Mutations in a minibinder against an AAA domain-containing protein

The target is an AAA domain-containing protein from Pseudomonadota.

Target sequence: MTTTNPTQVIGIASGKGGVGKTTTAANLAVALASQGKKVMLFDADLGLANAQIVLGCKAPFNFSHVMDGKKTLKEIIVEAPHGVKLVPGASGIQNLAALNKSQTAAIISAFSEIESEIDFLIVDMAAGLSDSVMTFLCACQKRYIVVKNEPSSIADAYATIKVMLQDFNLNNISLIPNGVISQKMA

Starting binder, a 68-residue minibinder: GFPVTFYIFNDDGTADSYGIDDDFDELFSDDFDYDNATSEWYVEDDYLTITLSNDEETREKSFPKADN

The predicted pose of the binder on its target:
């Protein structure tokens, strides 16, 4: 058995909260799935379970159960509308803190087990550029920075680009305006 | 160049891309006063223009449409 179908891993980032990152990530996932792609959305903002709210679905288990060894990644996947598969983030009572570097690496490794089953993995990261966010970004093939048409958002996007390029030598960076995602994919 | 692409998404489902280069730095020098500032971006003649304005000055830079 041989595979040559590499999964495209797209990290969705922003330098600050409140720019519409999760909605943009969800809309991108829906657009790709509507074009017949096998799409998984990972809600990697594990302190807030916003992706399931935006997609309008319920998730009995979330990624905290995987981190605790109670569930496998496949056991927590939810079928969201429009054919999107969702790996739900944690929310509520346990208020998970930001991931450490070892936990982030373990998560990246867990996704390698299902890579051949999907065309796109969209990773909706926590806002900001914490060590866990940067570790996820290093593992991605493409990096989309969500920006609003406001001076502070544009300045934050610029600062985010500089960190990625200069401090981490990352490339394949795109600026994505909030609220509009083409259904045609590149 | 600066390896960053700015996407503008059209109503017909297509996207146009614009190559952001080092001139982007010039919008964000340390002396710009962000209090009461406004911003806009627009496309004209295959250039994306990004503008930052405050009470004292307007800064703008334009970036060409990328191939594809």

All structures and binding effects described here come from computation, and none has been measured.

The first round puts glutamate in place of the binder's Ala37. The predicted outcome is a loss of binding to the target. Ala37, in a loop, rests against target Pro151, whereas the glutamate hydrogen-bonds to target Ser152. Binder Trp41 gains a backbone hydrogen bond to target Asn149, but binder Ser39 loses its bonds to that residue and binder Tyr34 leaves target Ala155. The long, charged side chain probably unsettles a close fit. The starting design remains the parent.

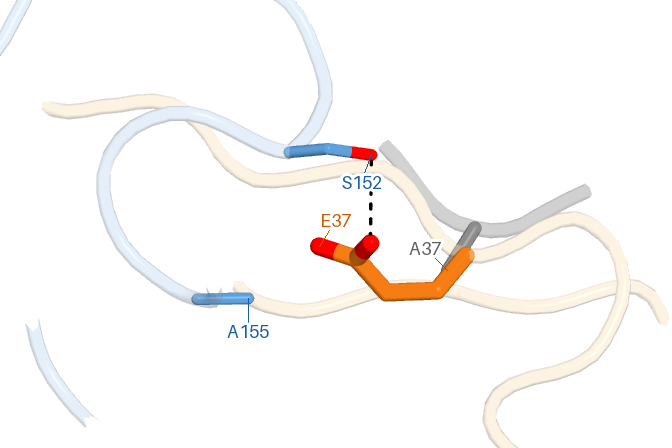
Glutamate in place of Ala37 near target Ser152 and Ala155, with the old binder laid onto the new pose, the old side chain gray, the new one orange and target residues blue. Only one of the repeated predictions is pictured each time, with dashes for its possible hydrogen bonds; the text counts only contacts that most of the models share.

The second round combines glutamine in place of Ile8 with isoleucine in place of both Trp41 and Val43. As a result, predicted affinity increases greatly. In the binder's third strand, Ile41 keeps tryptophan's contacts with target Asn149 and Ile154, gives up Val147, Lys148 and Pro177, and reaches Ile181. Positions 8 and 43 previously had no steady contact. Now both meet target Ile181, and Ile43 also touches target Gln183 and forms backbone hydrogen bonds with Ser182 and Lys184. Securing this target loop plausibly explains the gain, though no single mutation can be credited. All three enter the new parent.

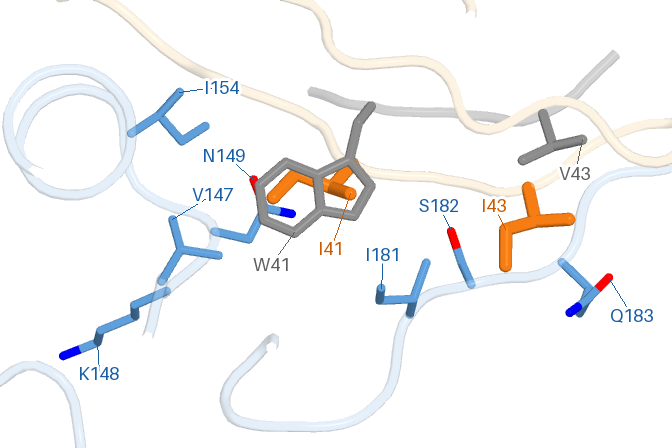
Isoleucine in place of Trp41 and Val43, with target Asn149, Ile154, Ile181, Ser182 and Gln183 among the residues drawn.

The next round places tyrosine in place of Phe28, in a binder loop. On this prediction, the mutation would make binding much weaker. Phenylalanine lies against target Ile154, Ala155 and Tyr158, and tyrosine retains only the last two. Binder Phe9 also loses target Tyr144. The added hydroxyl is likely a poor match for this largely nonpolar helix face, and the parent keeps Phe28.

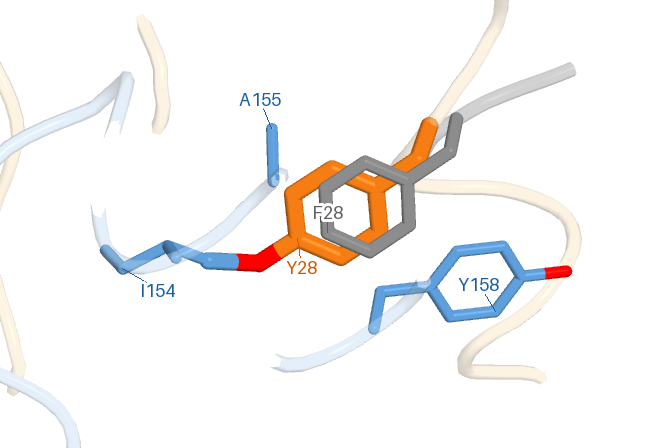
Tyrosine in place of Phe28 beside target Ile154, Ala155 and Tyr158.

Round four introduces arginine in place of Phe2, isoleucine in place of Tyr7 and valine in place of Tyr34. The computed outcome is no real change in binding. Phe2 covers target Tyr158, Ile161, Lys162 and Leu165, while arginine only grazes Leu165. Val34 keeps target Pro151 but loses Ala155. Ile7 preserves the contacts of tyrosine, and binder Thr5 gains a hydrogen bond to target Ser174. Gains and losses may cancel here, and the parent is unchanged.

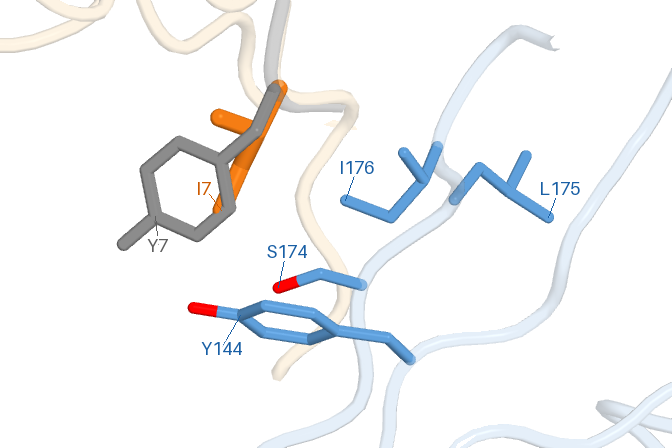
Isoleucine in place of Tyr7 with target Tyr144, Ser174, Leu175 and Ile176.

Round five tests arginine in place of Gln8, aspartate in place of Ser29 and phenylalanine in place of Ile41. With these mutations, modelled affinity decreases sharply. Arg8 has only a marginal hold on target Ile181, and loop position 29 stays clear of the target. Phe41 keeps the contacts of isoleucine and adds target Val147, Pro177 and a backbone hydrogen bond to Asn149, so a wider reach does not ensure a better design. The cause cannot be assigned to one mutation, and none is retained.

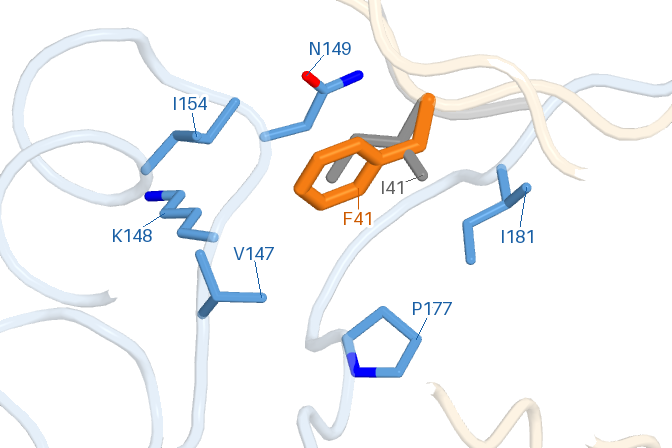
Phenylalanine in place of Ile41 among target Val147, Asn149, Ile154, Pro177 and Ile181.

Round six puts tyrosine in place of Phe6, in the binder's first strand. This would make predicted binding essentially no different. The ring still sits on target Leu175 and Pro177, although both it and binder Gln8 lose target Ile181. The hydroxyl seems tolerated, perhaps because the core of the ring contact survives. Phe6 stays.

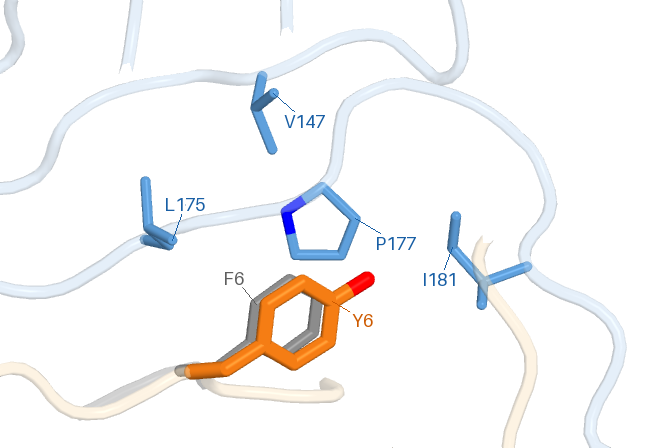
Tyrosine in place of Phe6 near target Val147, Leu175, Pro177 and Ile181.

Round seven tries isoleucine in place of Tyr7 on its own. The outcome is a predicted gain in binding. Both residues contact target Tyr144, Ser174 and Ile176 and pair through the backbone with Leu175. As in round four, binder Thr5 gains a hydrogen bond to target Ser174, while binder Phe2 loses target Tyr158 and binder Val4 loses Ser174. Isoleucine branches close to the backbone and favors strand geometry, which may steady the pairing between the chains. The design with Ile7 becomes the parent.

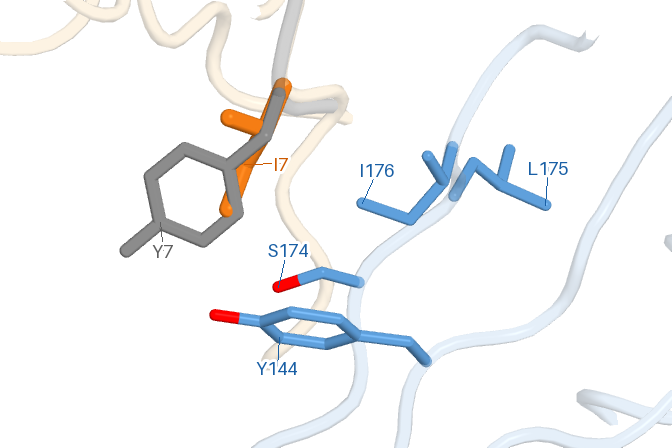
Isoleucine in place of Tyr7 alongside target Tyr144, Ser174, Leu175 and Ile176.

Round eight sets glutamine in place of Phe2, in the binder's N-terminal loop. As a result, computed affinity decreases. The phenyl ring leans on target Leu165, whereas glutamine finds no lasting partner. A polar amide presumably cannot replace this nonpolar contact, and the mutation is dropped.

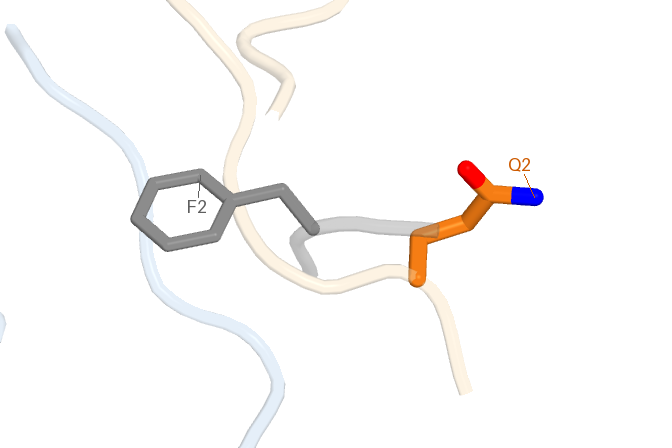
Glutamine in place of Phe2, with the old binder laid onto the new pose and no target residue close enough to be drawn.

Round nine uses phenylalanine in place of Tyr18, in the binder's second strand. On this prediction, binding would be weaker. Neither residue makes steady contact with the target, and binder Phe2 even gains target Tyr158 and Lys162. The contacts do not explain the loss. The parent keeps Tyr18.

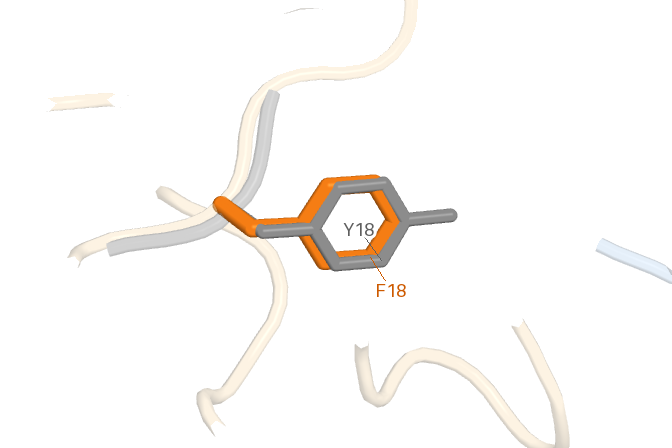
Phenylalanine in place of Tyr18, with no target residue near enough to show.

Round ten examines arginine in place of Phe2 as a single mutation. The modelled outcome is a loss of binding. Arginine gives up target Leu165 and merely brushes Asn171. Together with the glutamine result, this points to a need for a nonpolar side chain here. It also suggests that Ile7 offset a cost from Arg2 in round four. Phe2 is kept.

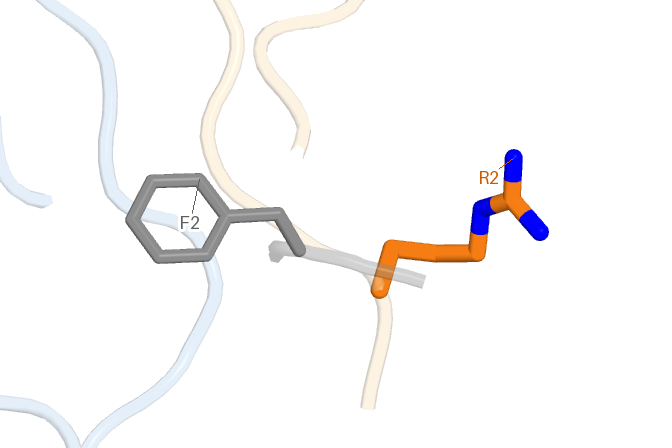
Arginine in place of Phe2, with the old binder laid onto the new pose and no target residue within drawing range.

Round eleven puts asparagine in place of the binder's Pro3. Predicted affinity decreases as a result. Proline also rests on target Leu165, while asparagine makes only glancing contact with target Asn172 and Ile173, and binder Phe9 loses target Tyr144. Proline probably supplies both a nonpolar surface and rigidity just ahead of the first strand. It remains in the parent.

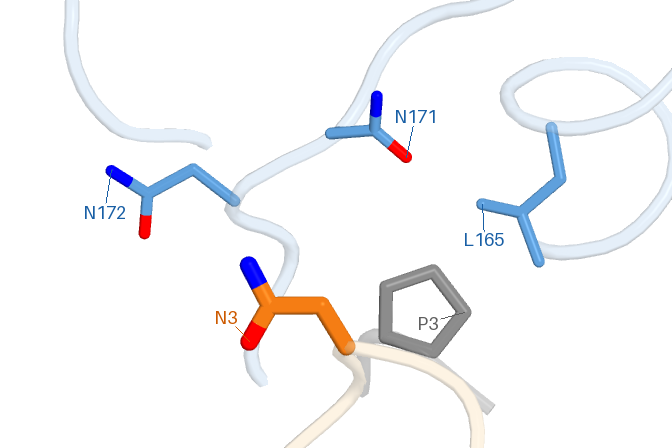
Asparagine in place of Pro3 near target Leu165, Asn171 and Asn172.

Round twelve combines phenylalanine in place of Val4, arginine in place of Ile7 and leucine in place of Ile41. These mutations would make computed binding far weaker. Phe4 adds target Tyr158 and Leu175 to valine's contacts with Ile161 and Ile173. Arg7 keeps the contacts of isoleucine but brings a positive charge close to target Lys142. Leu41 loses target Ile154 while gaining a backbone hydrogen bond with Ser182. Charge repulsion, crowding at position 4 and the lost helix contact could each contribute, and all three mutations are discarded.

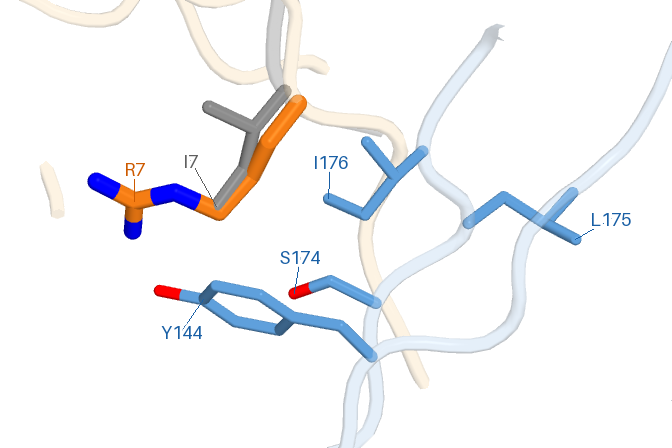
Arginine in place of Ile7 with target Tyr144, Ser174, Leu175 and Ile176.

Round thirteen introduces tyrosine in place of Asn10, in the binder's first strand. The outcome is a predicted loss of binding. Asparagine has no steady contact, whereas tyrosine lies against target Ser182 and Lys184, and binder Gln8 and Phe9 form new hydrogen bonds to the target backbone nearby. However, binder Phe6 and Gln8 lose target Ile181, and binder Glu40 loses its salt bridge with target Lys184. The new contacts appear to displace more useful ones, and Asn10 stays.

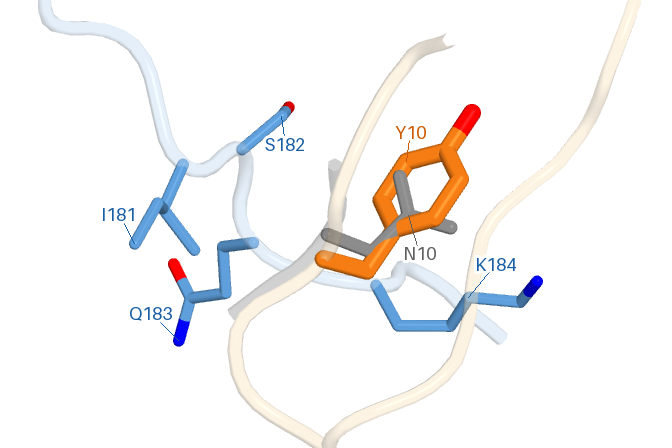
Tyrosine in place of Asn10 beside target Ile181, Ser182, Gln183 and Lys184.

Round fourteen places glutamate in place of Asp22, in the binder's helix. Modelled affinity holds. Neither side chain engages the target and the charge is conserved, which is consistent with so little effect. The parent is unchanged.

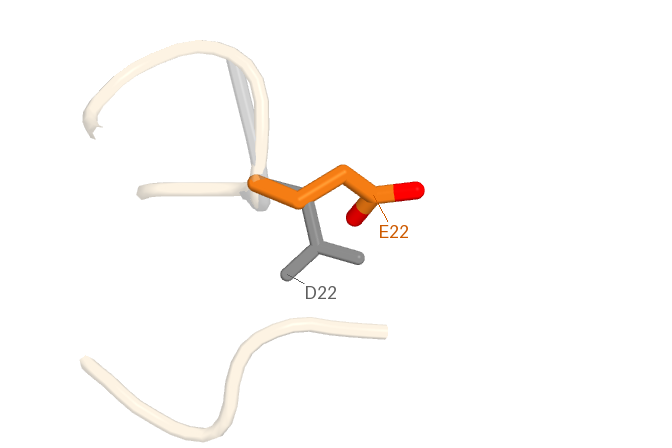
Glutamate in place of Asp22, with no target residue close enough to appear.

Round fifteen tests phenylalanine in place of Gln8. On this prediction, the mutation would make binding weaker. Both residues touch target Ile181, but with the ring present, binder Phe6 loses that contact, and binder Ile7 and Phe9 lose target Ile176 and Tyr144, respectively. A new backbone hydrogen bond from binder Glu40 to target Asn149 evidently does not compensate. The bulky ring may disturb the seating of the first strand, and Gln8 is retained.

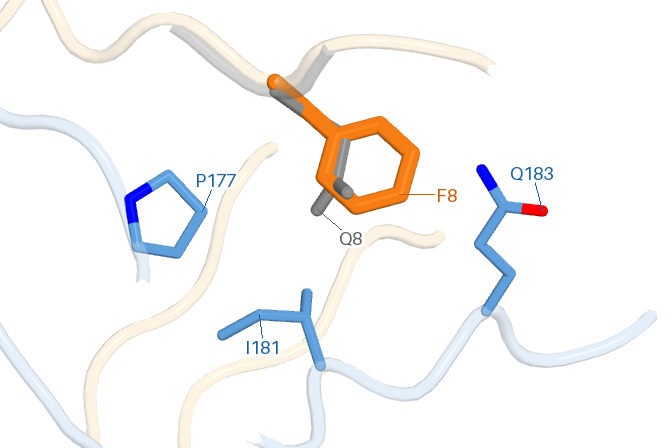
Phenylalanine in place of Gln8 near target Pro177, Ile181 and Gln183.

Round sixteen brings together valine in place of Tyr34, phenylalanine in place of Thr38 and tryptophan in place of Ile50. The computed outcome is a large loss of binding. Position 34 trades target Ala155 for Pro151, and position 38 only skims Pro151 with either side chain. Trp50, in the fourth strand, keeps target Ile154 and adds Leu175. Binder Ser39 loses its hydrogen bonds to the backbone of target Asn149 and Glu150. Added bulk may push this region out of alignment, although the individual effects are unresolved. The parent stands.

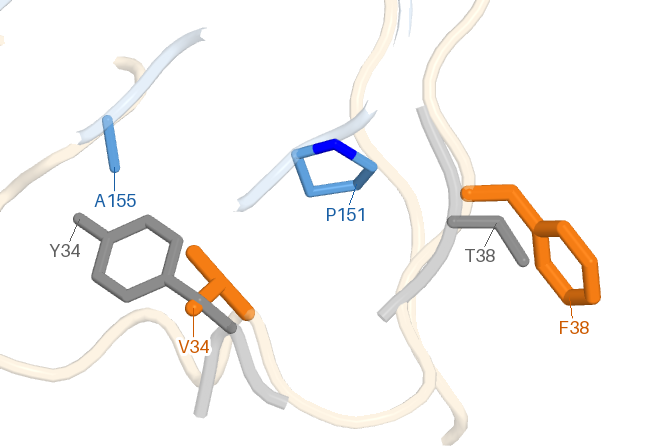
Valine in place of Tyr34 and phenylalanine in place of Thr38, with target Pro151 and Ala155.

Round seventeen puts methionine in place of Phe24, in the binder's helix. As a result, predicted affinity decreases steeply. Phenylalanine spans target Tyr158 and Leu175, bridging a helix and a strand, while methionine reaches only Tyr158. A flexible chain apparently fills this space less well than a flat, rigid ring. Phe24 is kept.

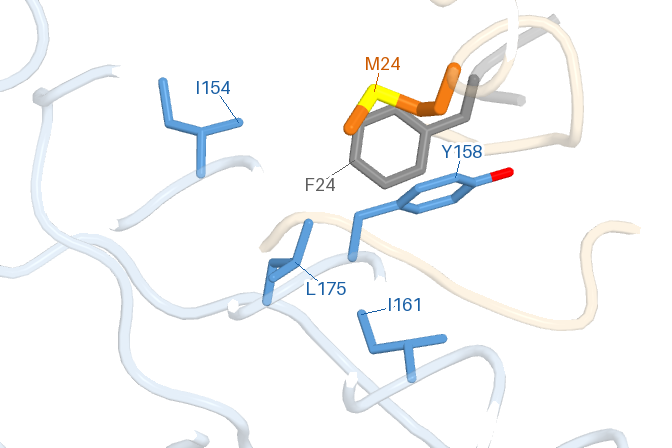
Methionine in place of Phe24 among target Ile154, Tyr158, Ile161 and Leu175.

The best design overall is the parent from round seven, which carries Ile7, Gln8, Ile41 and Ile43. It is predicted to bind far better than the starting design, and its interface is modelled with confidence.

Final binder: GFPVTFIQFNDDGTADSYGIDDDFDELFSDDFDYDNATSEIYIEDDYLTITLSNDEETREKSFPKADN

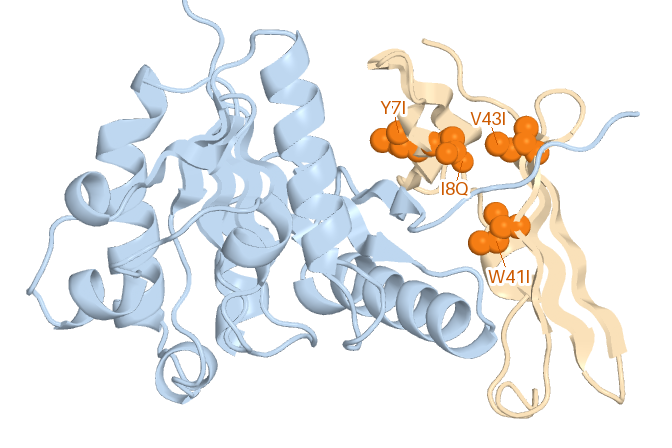
The final complex, with the target pale blue, the binder pale orange and the side chains that differ from the start as orange spheres.

For this target, the predictions favor backbone pairing at two sites: binder Thr5 and Ile7 with target Ile173 and Leu175, and binder Ile43 with target Ser182 and Lys184. Isoleucine is preferred to tyrosine at position 7, and Gln8, Ile41 and Ile43 work as a set around target Ile181. The target helix bearing Ile154, Tyr158 and Leu165 favors nonpolar partners, with phenylalanine at binder positions 24 and 28, and Phe2 and Pro3 against Leu165. Position 6 accepts phenylalanine or tyrosine. Ala37 beside target Pro151, the hydrogen bonds of binder Ser39 and the salt bridge from binder Glu40 to target Lys184 appear worth preserving.

The predictions disfavor polar replacements at binder positions 2, 3, 28 and 37, methionine at 24, the aromatic residues tried at 8 and 10, and removal of the Tyr18 hydroxyl. Positive charge near target Lys142 and extra bulk at binder positions 4, 41 and 50 are also suspect, though they were tested only in combination. Added contacts bring no predicted benefit in the rounds where they cost the binder its established hold on target Ile181 or Asn149.